Side-chain changes in a minibinder against an HK97 gp10 family phage protein

The target was an HK97 gp10 family phage protein from Halomarina.

Target sequence: MQEFNLIPRVQASLAAAEDDIAMDIADAIHQQVDDNWQSGQDAQGAPWAPNAPSTIRAKGGSTPLVDSEETREDMGTASVGGGVARYGPTTERAGKLLAIHEHGVPEKNIPARPVIGPAADYGEDVAGRVAARSLARALKQL

Starting binder: MNILISIQMTKDGEPMIEIIINPTEKQIEEAKEKEKEIKEFEDKKDYPKKIYKDLLELIKKDLGL

Predicted structure:
Amino acid sequence: MQEFNLIPRVQASLAAAEDDIAMDIADAIHQQVDDNWQSGQDAQGAPWAPNAPSTIRAKGGSTPLVDSEETREDMGTASVGGGVARYGPTTERAGKLLAIHEHGVPEKNIPARPVIGPAADYGEDVAGRVAARSLARALKQL
Amino acid sequence: MNILISIQMTKDGEPMIEIIINPTEKQIEEAKEKEKEIKEFEDKKDYPKKIYKDLLELIKKDLGL
């Protein structure tokens, strides 16, 4: 009788922990991408290519015409549930800007400046450590 | 604990990352299928041009032009 009461509680706690782990990994990716983006680097620390010879600038600064700062500000994380989280653009405009940033547009002299590829690699690099920390935190709350 | 980190794409080619804890066999297979679809989509020559055009249309719409 009492064993059946514990099984649903354990399953619910595990499900909540998986959601927290997924989000903690997504948040770790987001933080790393954001920090390195401000230095013109991908999440692995590799510097992005400079602007192409046909200079593309926003007026009043070094910001490219394709607004990298707007894209960075609109990146985000979201929980899906079921142990699933996502990291990426949060608006349609940011999604299109990110795609251009990631792949470039060679015909317009816009070089590729990858974000998502290196971010996924970073996520794989840190997933185990982040998951262990998140799980340890969850276990303290039981 | 198994952790799947997968690059996903919207049907418009907008990239994102999905993280799945303890993925089911079905989730792993779906991620592999999506990875194949992304590669096929990226092999198209006009992919960056299409995104650039779509962005220009969004900018015009936002400005009321």

All structures and effects described here come from a predictive model and may not reflect real binding.

The first step made the change Ile19Leu in the binder's second strand, where isoleucine lay against target Ala22, Ile25, Ala26 and Ile29. Its predicted effect was to leave binding as it was. Leucine lost Ala22 but kept the other contacts and a backbone hydrogen bond to target Ala85, suggesting that either side chain suited this hydrophobic patch. The starting binder remained the parent sequence.

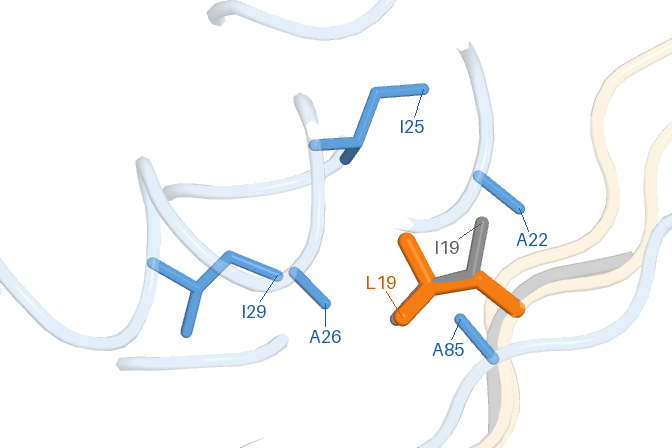
Ile19Leu beside target Ala22, Ile25, Ala26, Ile29 and Ala85, with the old side chain gray, the new one orange and target residues blue. Only one of the repeated predictions is pictured each time, with dashes for its possible hydrogen bonds; the text goes by what most predictions agree on, which may be fewer bonds.

Next, Glu42Leu, Lys49Phe, Ile51Val and Leu55Lys were examined together. Glu42 had touched target His103 and Lys49 target Glu107, while Ile51 and Leu55 covered the target helix around Lys96 and Ile100. Predicted binding was essentially unaffected. Leu42 met target Glu102 and the other new residues had no stable partner, but the binder shifted and its Ile59 reached target Lys96 and Ile100, perhaps compensating. The changes were not kept.

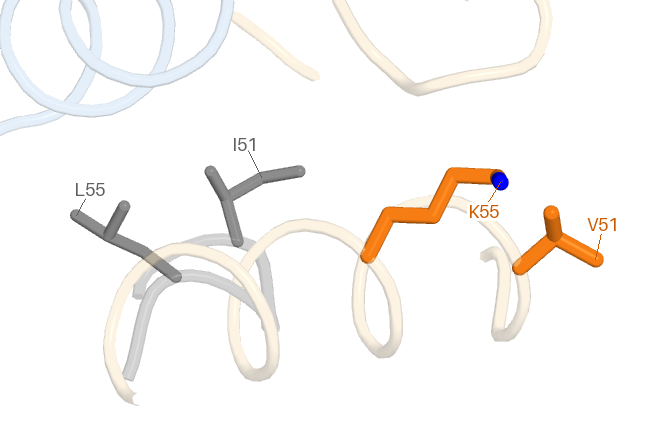
Leu55Lys and Ile51Val, with the old binder superposed on the new pose and no target residue near enough to draw.

The third step combined Ile3Leu, Glu14Asp, Met16Pro and Ile21Leu. Ile3 had rested on target Ile25 and Ala127, Glu14 had formed a salt bridge with target Lys96, Met16 had lain on target Arg86, and binder Ile21 had touched target Glu18, Ile21, Ala22 and Gly83. The variant was predicted to be strongly affinity-lowering and was discarded. Leu21 kept most contacts, but Leu3 and Pro16 only grazed the target and the salt bridge disappeared. Proline, lacking an amide hydrogen, may have disturbed the strand that paired with the target, although no change was isolated.

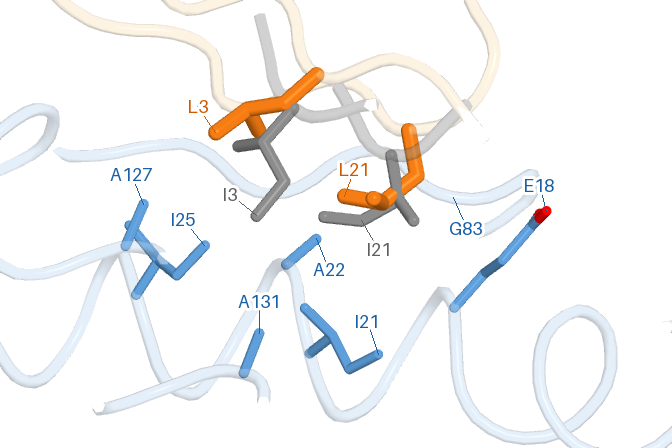
Ile21Leu and Ile3Leu with target Glu18, Ile21, Ala22, Ile25, Gly83, Ala127 and Ala131.

Ile59Met altered a residue of the binder's second helix that had only brushed target Arg93. With it, the modelled grip was about the same. Methionine reached target Leu65, but other contacts were lost, including the Glu14 salt bridge, possibly offsetting the gain. The parent sequence stood.

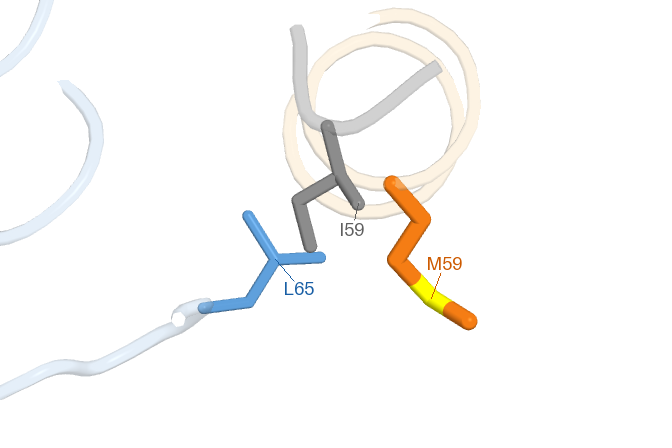
Ile59Met near target Leu65, with the old binder superposed on the new pose.

Glu14Val, Pro48Arg, Ile51Ala and Leu58Ile followed. On the target, Glu14 had contacted Gly95 and Lys96, Pro48 Val105, Ile51 Lys96, Ala99 and Ile100, and Leu58 Glu92 and Arg93. Together they left predicted binding about where it was and were not retained. Arg48 hydrogen-bonded to the backbone of target His103 and Gly104, Val14 touched target Pro89 and Gly95, and Ile58 kept leucine's partners. The gains may have balanced the lost salt bridge and the shorter reach of Ala51.

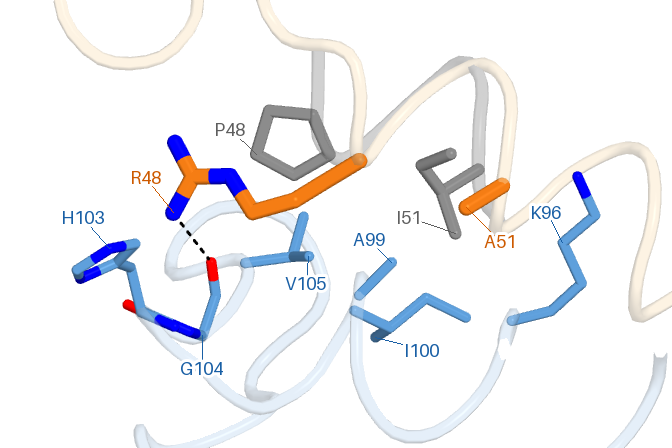
Pro48Arg and Ile51Ala with target Lys96, Ala99, Ile100, His103, Gly104 and Val105.

Pro15Glu was examined alone, replacing a ring that sat against target Leu98, Ala99 and Ile116. Computed binding was little affected. Glutamate kept Ile116 and hydrogen-bonded to target His103, but approached the like charge of target Glu102, which may have cancelled any benefit. Proline stayed.

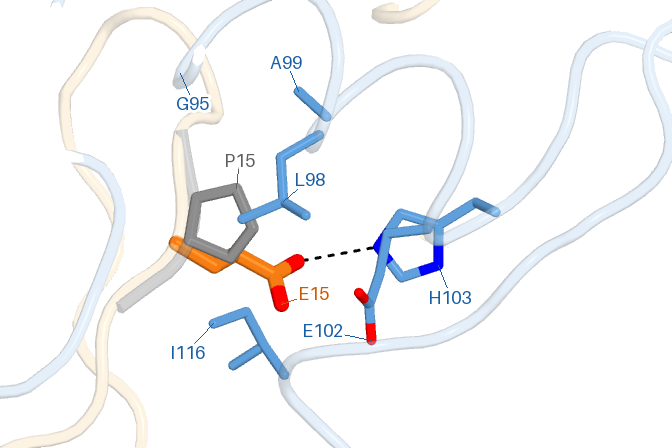
Pro15Glu with target Leu98, Ala99, Glu102, His103 and Ile116.

The seventh step joined Ile3Leu, Met16Leu, Pro48Phe and Ile51Arg. The outgoing residues had touched, respectively, target Ile25 and Ala127, Arg86, Val105, and the surface from Lys96 to Ile100. This variant was classed as affinity-lowering in the prediction and was dropped. The binder shifted: Leu16 kept Arg86, Leu3 lost Ile25, Phe48 met target His103, and Arg51 found no lasting partner. Arginine may have been ill-suited to a largely nonpolar site beside target Lys96, but it was not tested alone.

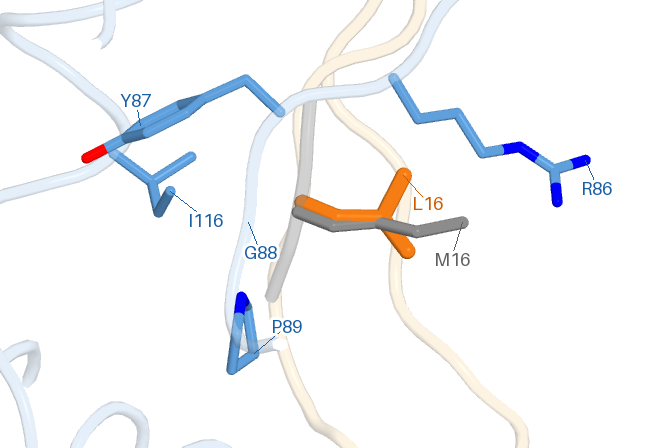
Met16Leu with target Arg86, Tyr87, Gly88, Pro89 and Ile116.

Met1Tyr, Ile19Ala, Tyr47Ser and Leu58Tyr came next. Met1 had touched target Ile21, Ile19 the patch from target Ala22 to Ile29, Tyr47 target His103 with a hydrogen bond, and Leu58 target Glu92 and Arg93. With these changes, the binder was predicted to grip far worse, and they were rejected. Ala19 kept its backbone bond but packed only against Ile25, and Ser47 lost His103. Tyr1 moved to target Ala131 and Tyr58 retained Arg93. Underfilling the hydrophobic patch was one plausible cause.

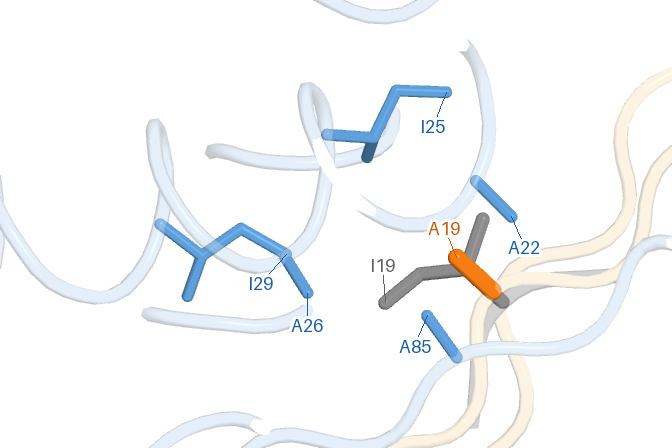
Ile19Ala with target Ala22, Ile25, Ala26, Ile29 and Ala85.

The ninth step made Ile3Val, Ile17Ala, Gln27Ile and Leu58Met. Ile17 had nestled among target Ile29, Tyr87, Ile116, Ala119 and Ala120, whereas Gln27 had merely skimmed target Val84. Ile3 and Leu58 had the partners just described. The computed effect was weaker binding, so the parent sequence was kept. Val3 and Met58 preserved their contacts and Ile27 had no steady ones, but Ala17 retained only its backbone hydrogen bond to Tyr87. The emptied pocket was the likeliest explanation.

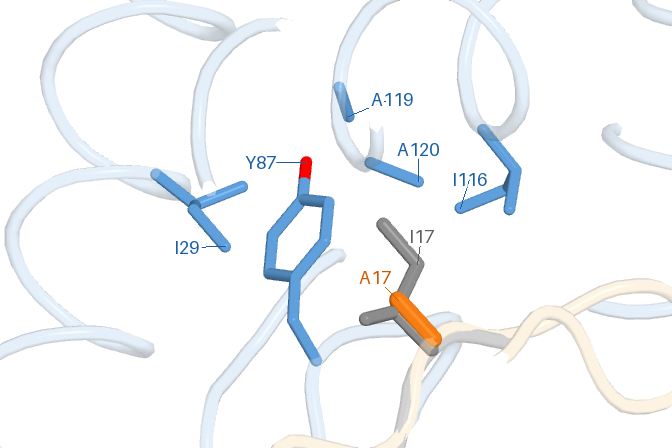
Ile17Ala with target Ile29, Tyr87, Ile116, Ala119 and Ala120.

Met16Phe was then examined, at the strand position lying against target Arg86. Predicted binding was enhanced, and the variant became the parent sequence. Phenylalanine had the same partner, so the contacts alone did not explain the gain. An aromatic ring can stack favorably on arginine's charged group, which may have contributed.

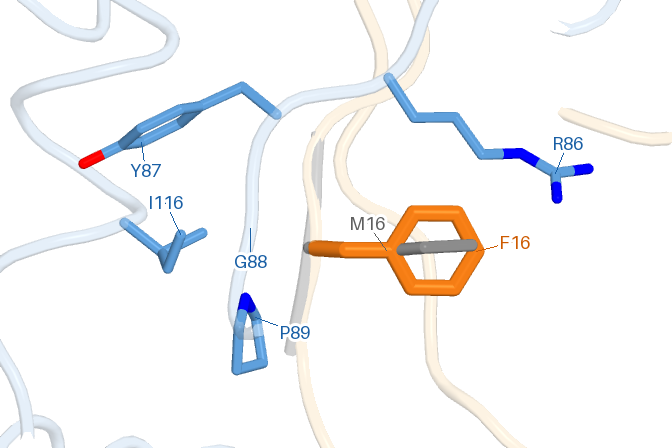
Met16Phe with target Arg86, Tyr87, Gly88, Pro89 and Ile116.

Ile3Pro, Glu14Asp, Phe16Met and Ile38Thr were applied to this parent sequence. Ile3 had touched target Ile25 and Ala127, Glu14 target Gly95 and Lys96, and Phe16 target Arg86, while Ile38 had no steady contact. The model marked the variant as affinity-lowering, and it was set aside. The new residues kept much the same partners, including the salt bridge to Lys96. Removing phenylalanine probably surrendered the preceding gain, and proline may have strained the first strand.

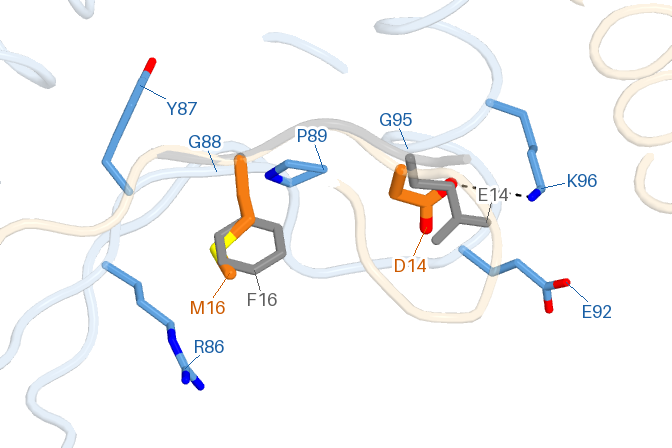
Glu14Asp and Phe16Met with target Arg86, Glu92, Gly95 and Lys96.

Ile7Leu changed a first-strand residue resting on target Ile116 and Ala120. The binder was expected to hold the target about as well as before. Leucine lost Ala120 but kept Ile116, which apparently sufficed. Isoleucine was retained.

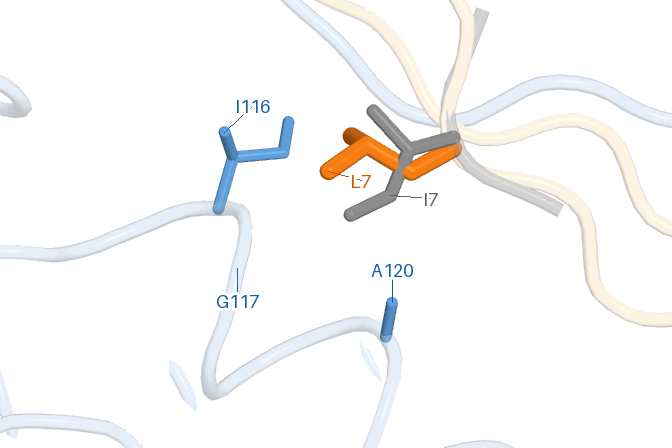
Ile7Leu with target Ile116, Gly117 and Ala120.

Leu55Ala shortened a helical side chain that had contacted target Lys96, Leu97 and Ile100. It left predicted binding much as it was and was not adopted. Alanine still touched Lys96 and Ile100, and binder Ile59 gained target Val66, suggesting that this helix could accommodate the loss of bulk.

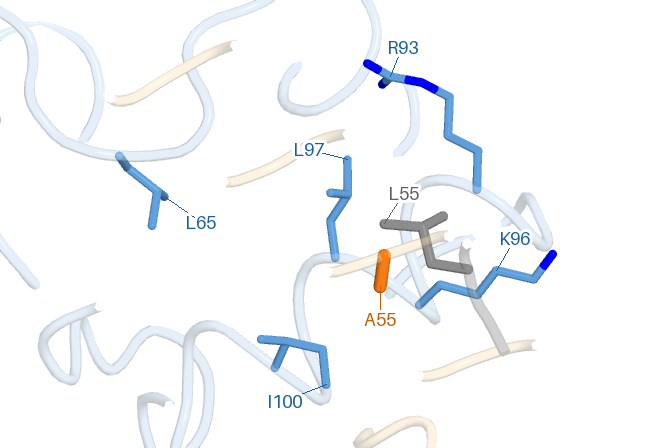
Leu55Ala with target Leu65, Arg93, Lys96, Leu97 and Ile100.

Pro15Leu, Lys50Ile, Tyr52Asp and Asp54Met were examined as a group. Pro15 had contacted target Leu98, Ala99 and Ile116, Tyr52 target Ile100, Val105, Lys108 and Ile110, and Asp54 target Lys96. Lys50 had no stable partner. Modelled binding was enhanced, and all four entered the parent sequence. Leu15 lay against target Glu102 and Ile116, and Met54 spanned target Lys96, Ala99 and Ile100. Ile50 stayed clear of the target and Asp52 only grazed Lys108. Binder Glu57 now paired with Lys96 in place of Glu14. New nonpolar packing may have outweighed the loss of tyrosine, though no single change could be credited.

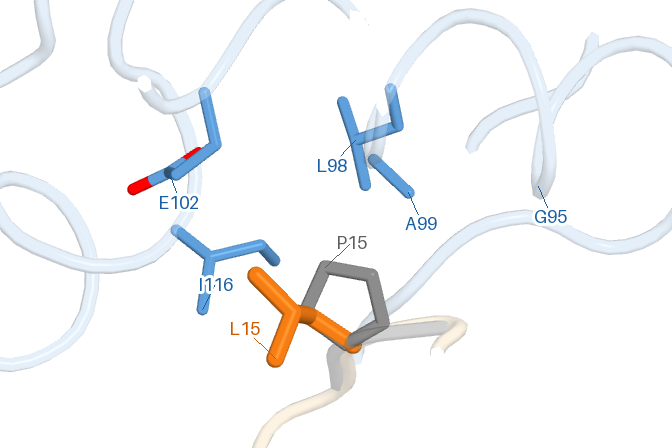
Pro15Leu with target Leu98, Ala99, Glu102 and Ile116.

Ile5Val trimmed a first-strand residue lying on target Ala120, Gly123 and Glu124. The variant was predicted to be affinity-preserving. Valine kept the same contacts, so the extra carbon seemed dispensable, and the parent sequence was unchanged.

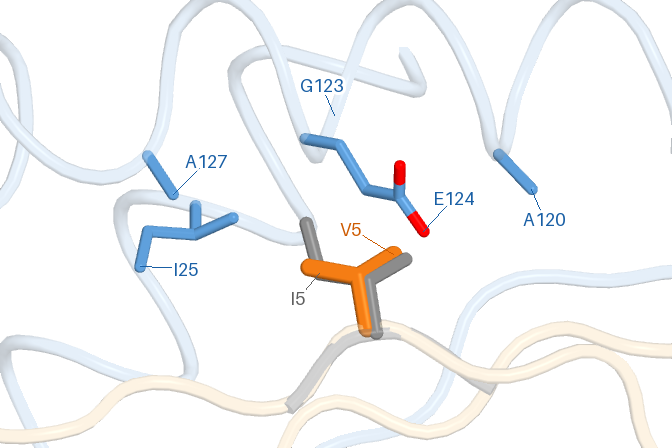
Ile5Val with target Ala120, Gly123 and Glu124.

Ile7Ser, Leu15Ser, Glu57Asp and Asp62Ala were then combined. Ile7 and Leu15 had both contacted target Ile116, while Glu57 and Asp62 formed salt bridges with target Lys96 and Arg93, respectively. The predicted grip was worse, and the changes were abandoned. Asp57 kept its bridge and Ser15 still touched Ile116, but Ser7 scarcely reached the target and Ala62 could not pair with Arg93. Thinner hydrophobic cover and the missing charge pair may both have mattered.

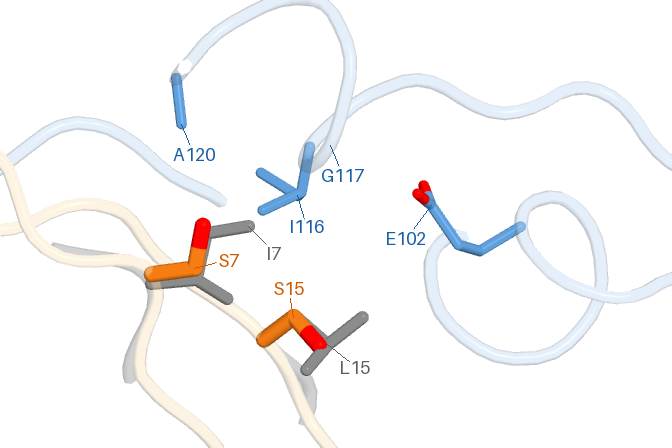
Leu15Ser and Ile7Ser with target Glu102, Ile116, Gly117 and Ala120.

Another step brought together Ile3Leu, Ile7Ser, Ile51Arg and Met54Ser. On the target, Ile3 had touched Ile25 and Ala127, Ile7 Ile116 and Ala120, Ile51 Ile100, and Met54 Lys96, Ala99 and Ile100. The changes weakened predicted binding and were not kept. The binder shifted and Leu3 added target Ala131, but Ser7 made only glancing contact, and Arg51 and Ser54 had no steady partners. Placing polar residues on nonpolar surfaces probably accounted for the loss.

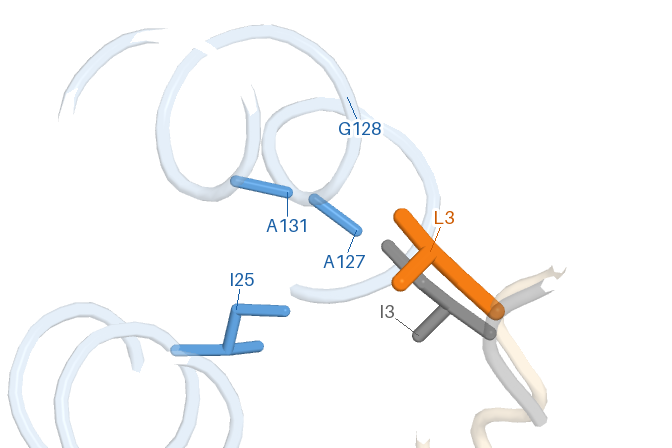
Ile3Leu with target Ile25, Ala127, Gly128 and Ala131.

The best design thus carried Pro15Leu, Met16Phe, Lys50Ile, Tyr52Asp and Asp54Met. It was predicted to bind better than the starting binder, with a confidently modelled interface.

Final binder: MNILISIQMTKDGELFIEIIINPTEKQIEEAKEKEKEIKEFEDKKDYPKIIDKMLLELIKKDLGL

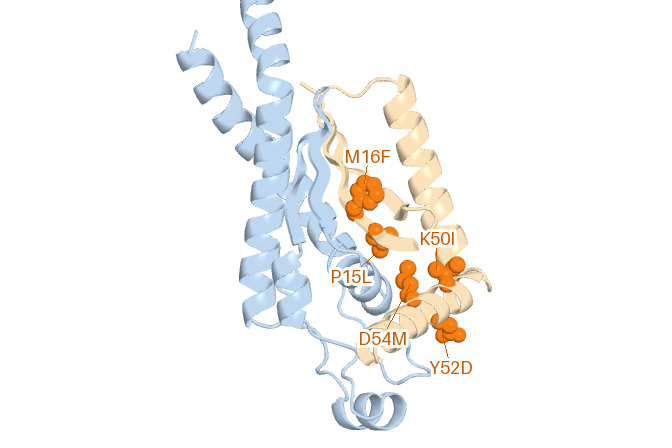
The final complex, with the target pale blue, the binder pale orange and side chains differing from the start as orange spheres.

Overall, the predictions favored a binder strand hydrogen-bonded through the backbones of positions 17, 19 and 21 to target Tyr87, Ala85 and Gly83. Bulky aliphatic side chains at 17 and 19 filled the adjoining hydrophobic surface, and phenylalanine at 16, against target Arg86, was the only gain traced to a single change. Nonpolar residues at binder positions 3, 5, 7 and 15 covered the target around Ile25, Ile116, Ala120 and Ala127, with valine tolerated at 5 and leucine at 7. The second helix was more forgiving, but the best design placed hydrophobic residues at 51, 54 and 55 against target Ile100, and acidic residues at 57 and 62 opposite target Lys96 and Arg93. The predictions argued against alanine at 17 or 19, proline at 3 or 16, serine at 7 and arginine at 51, although each was seen only alongside other changes.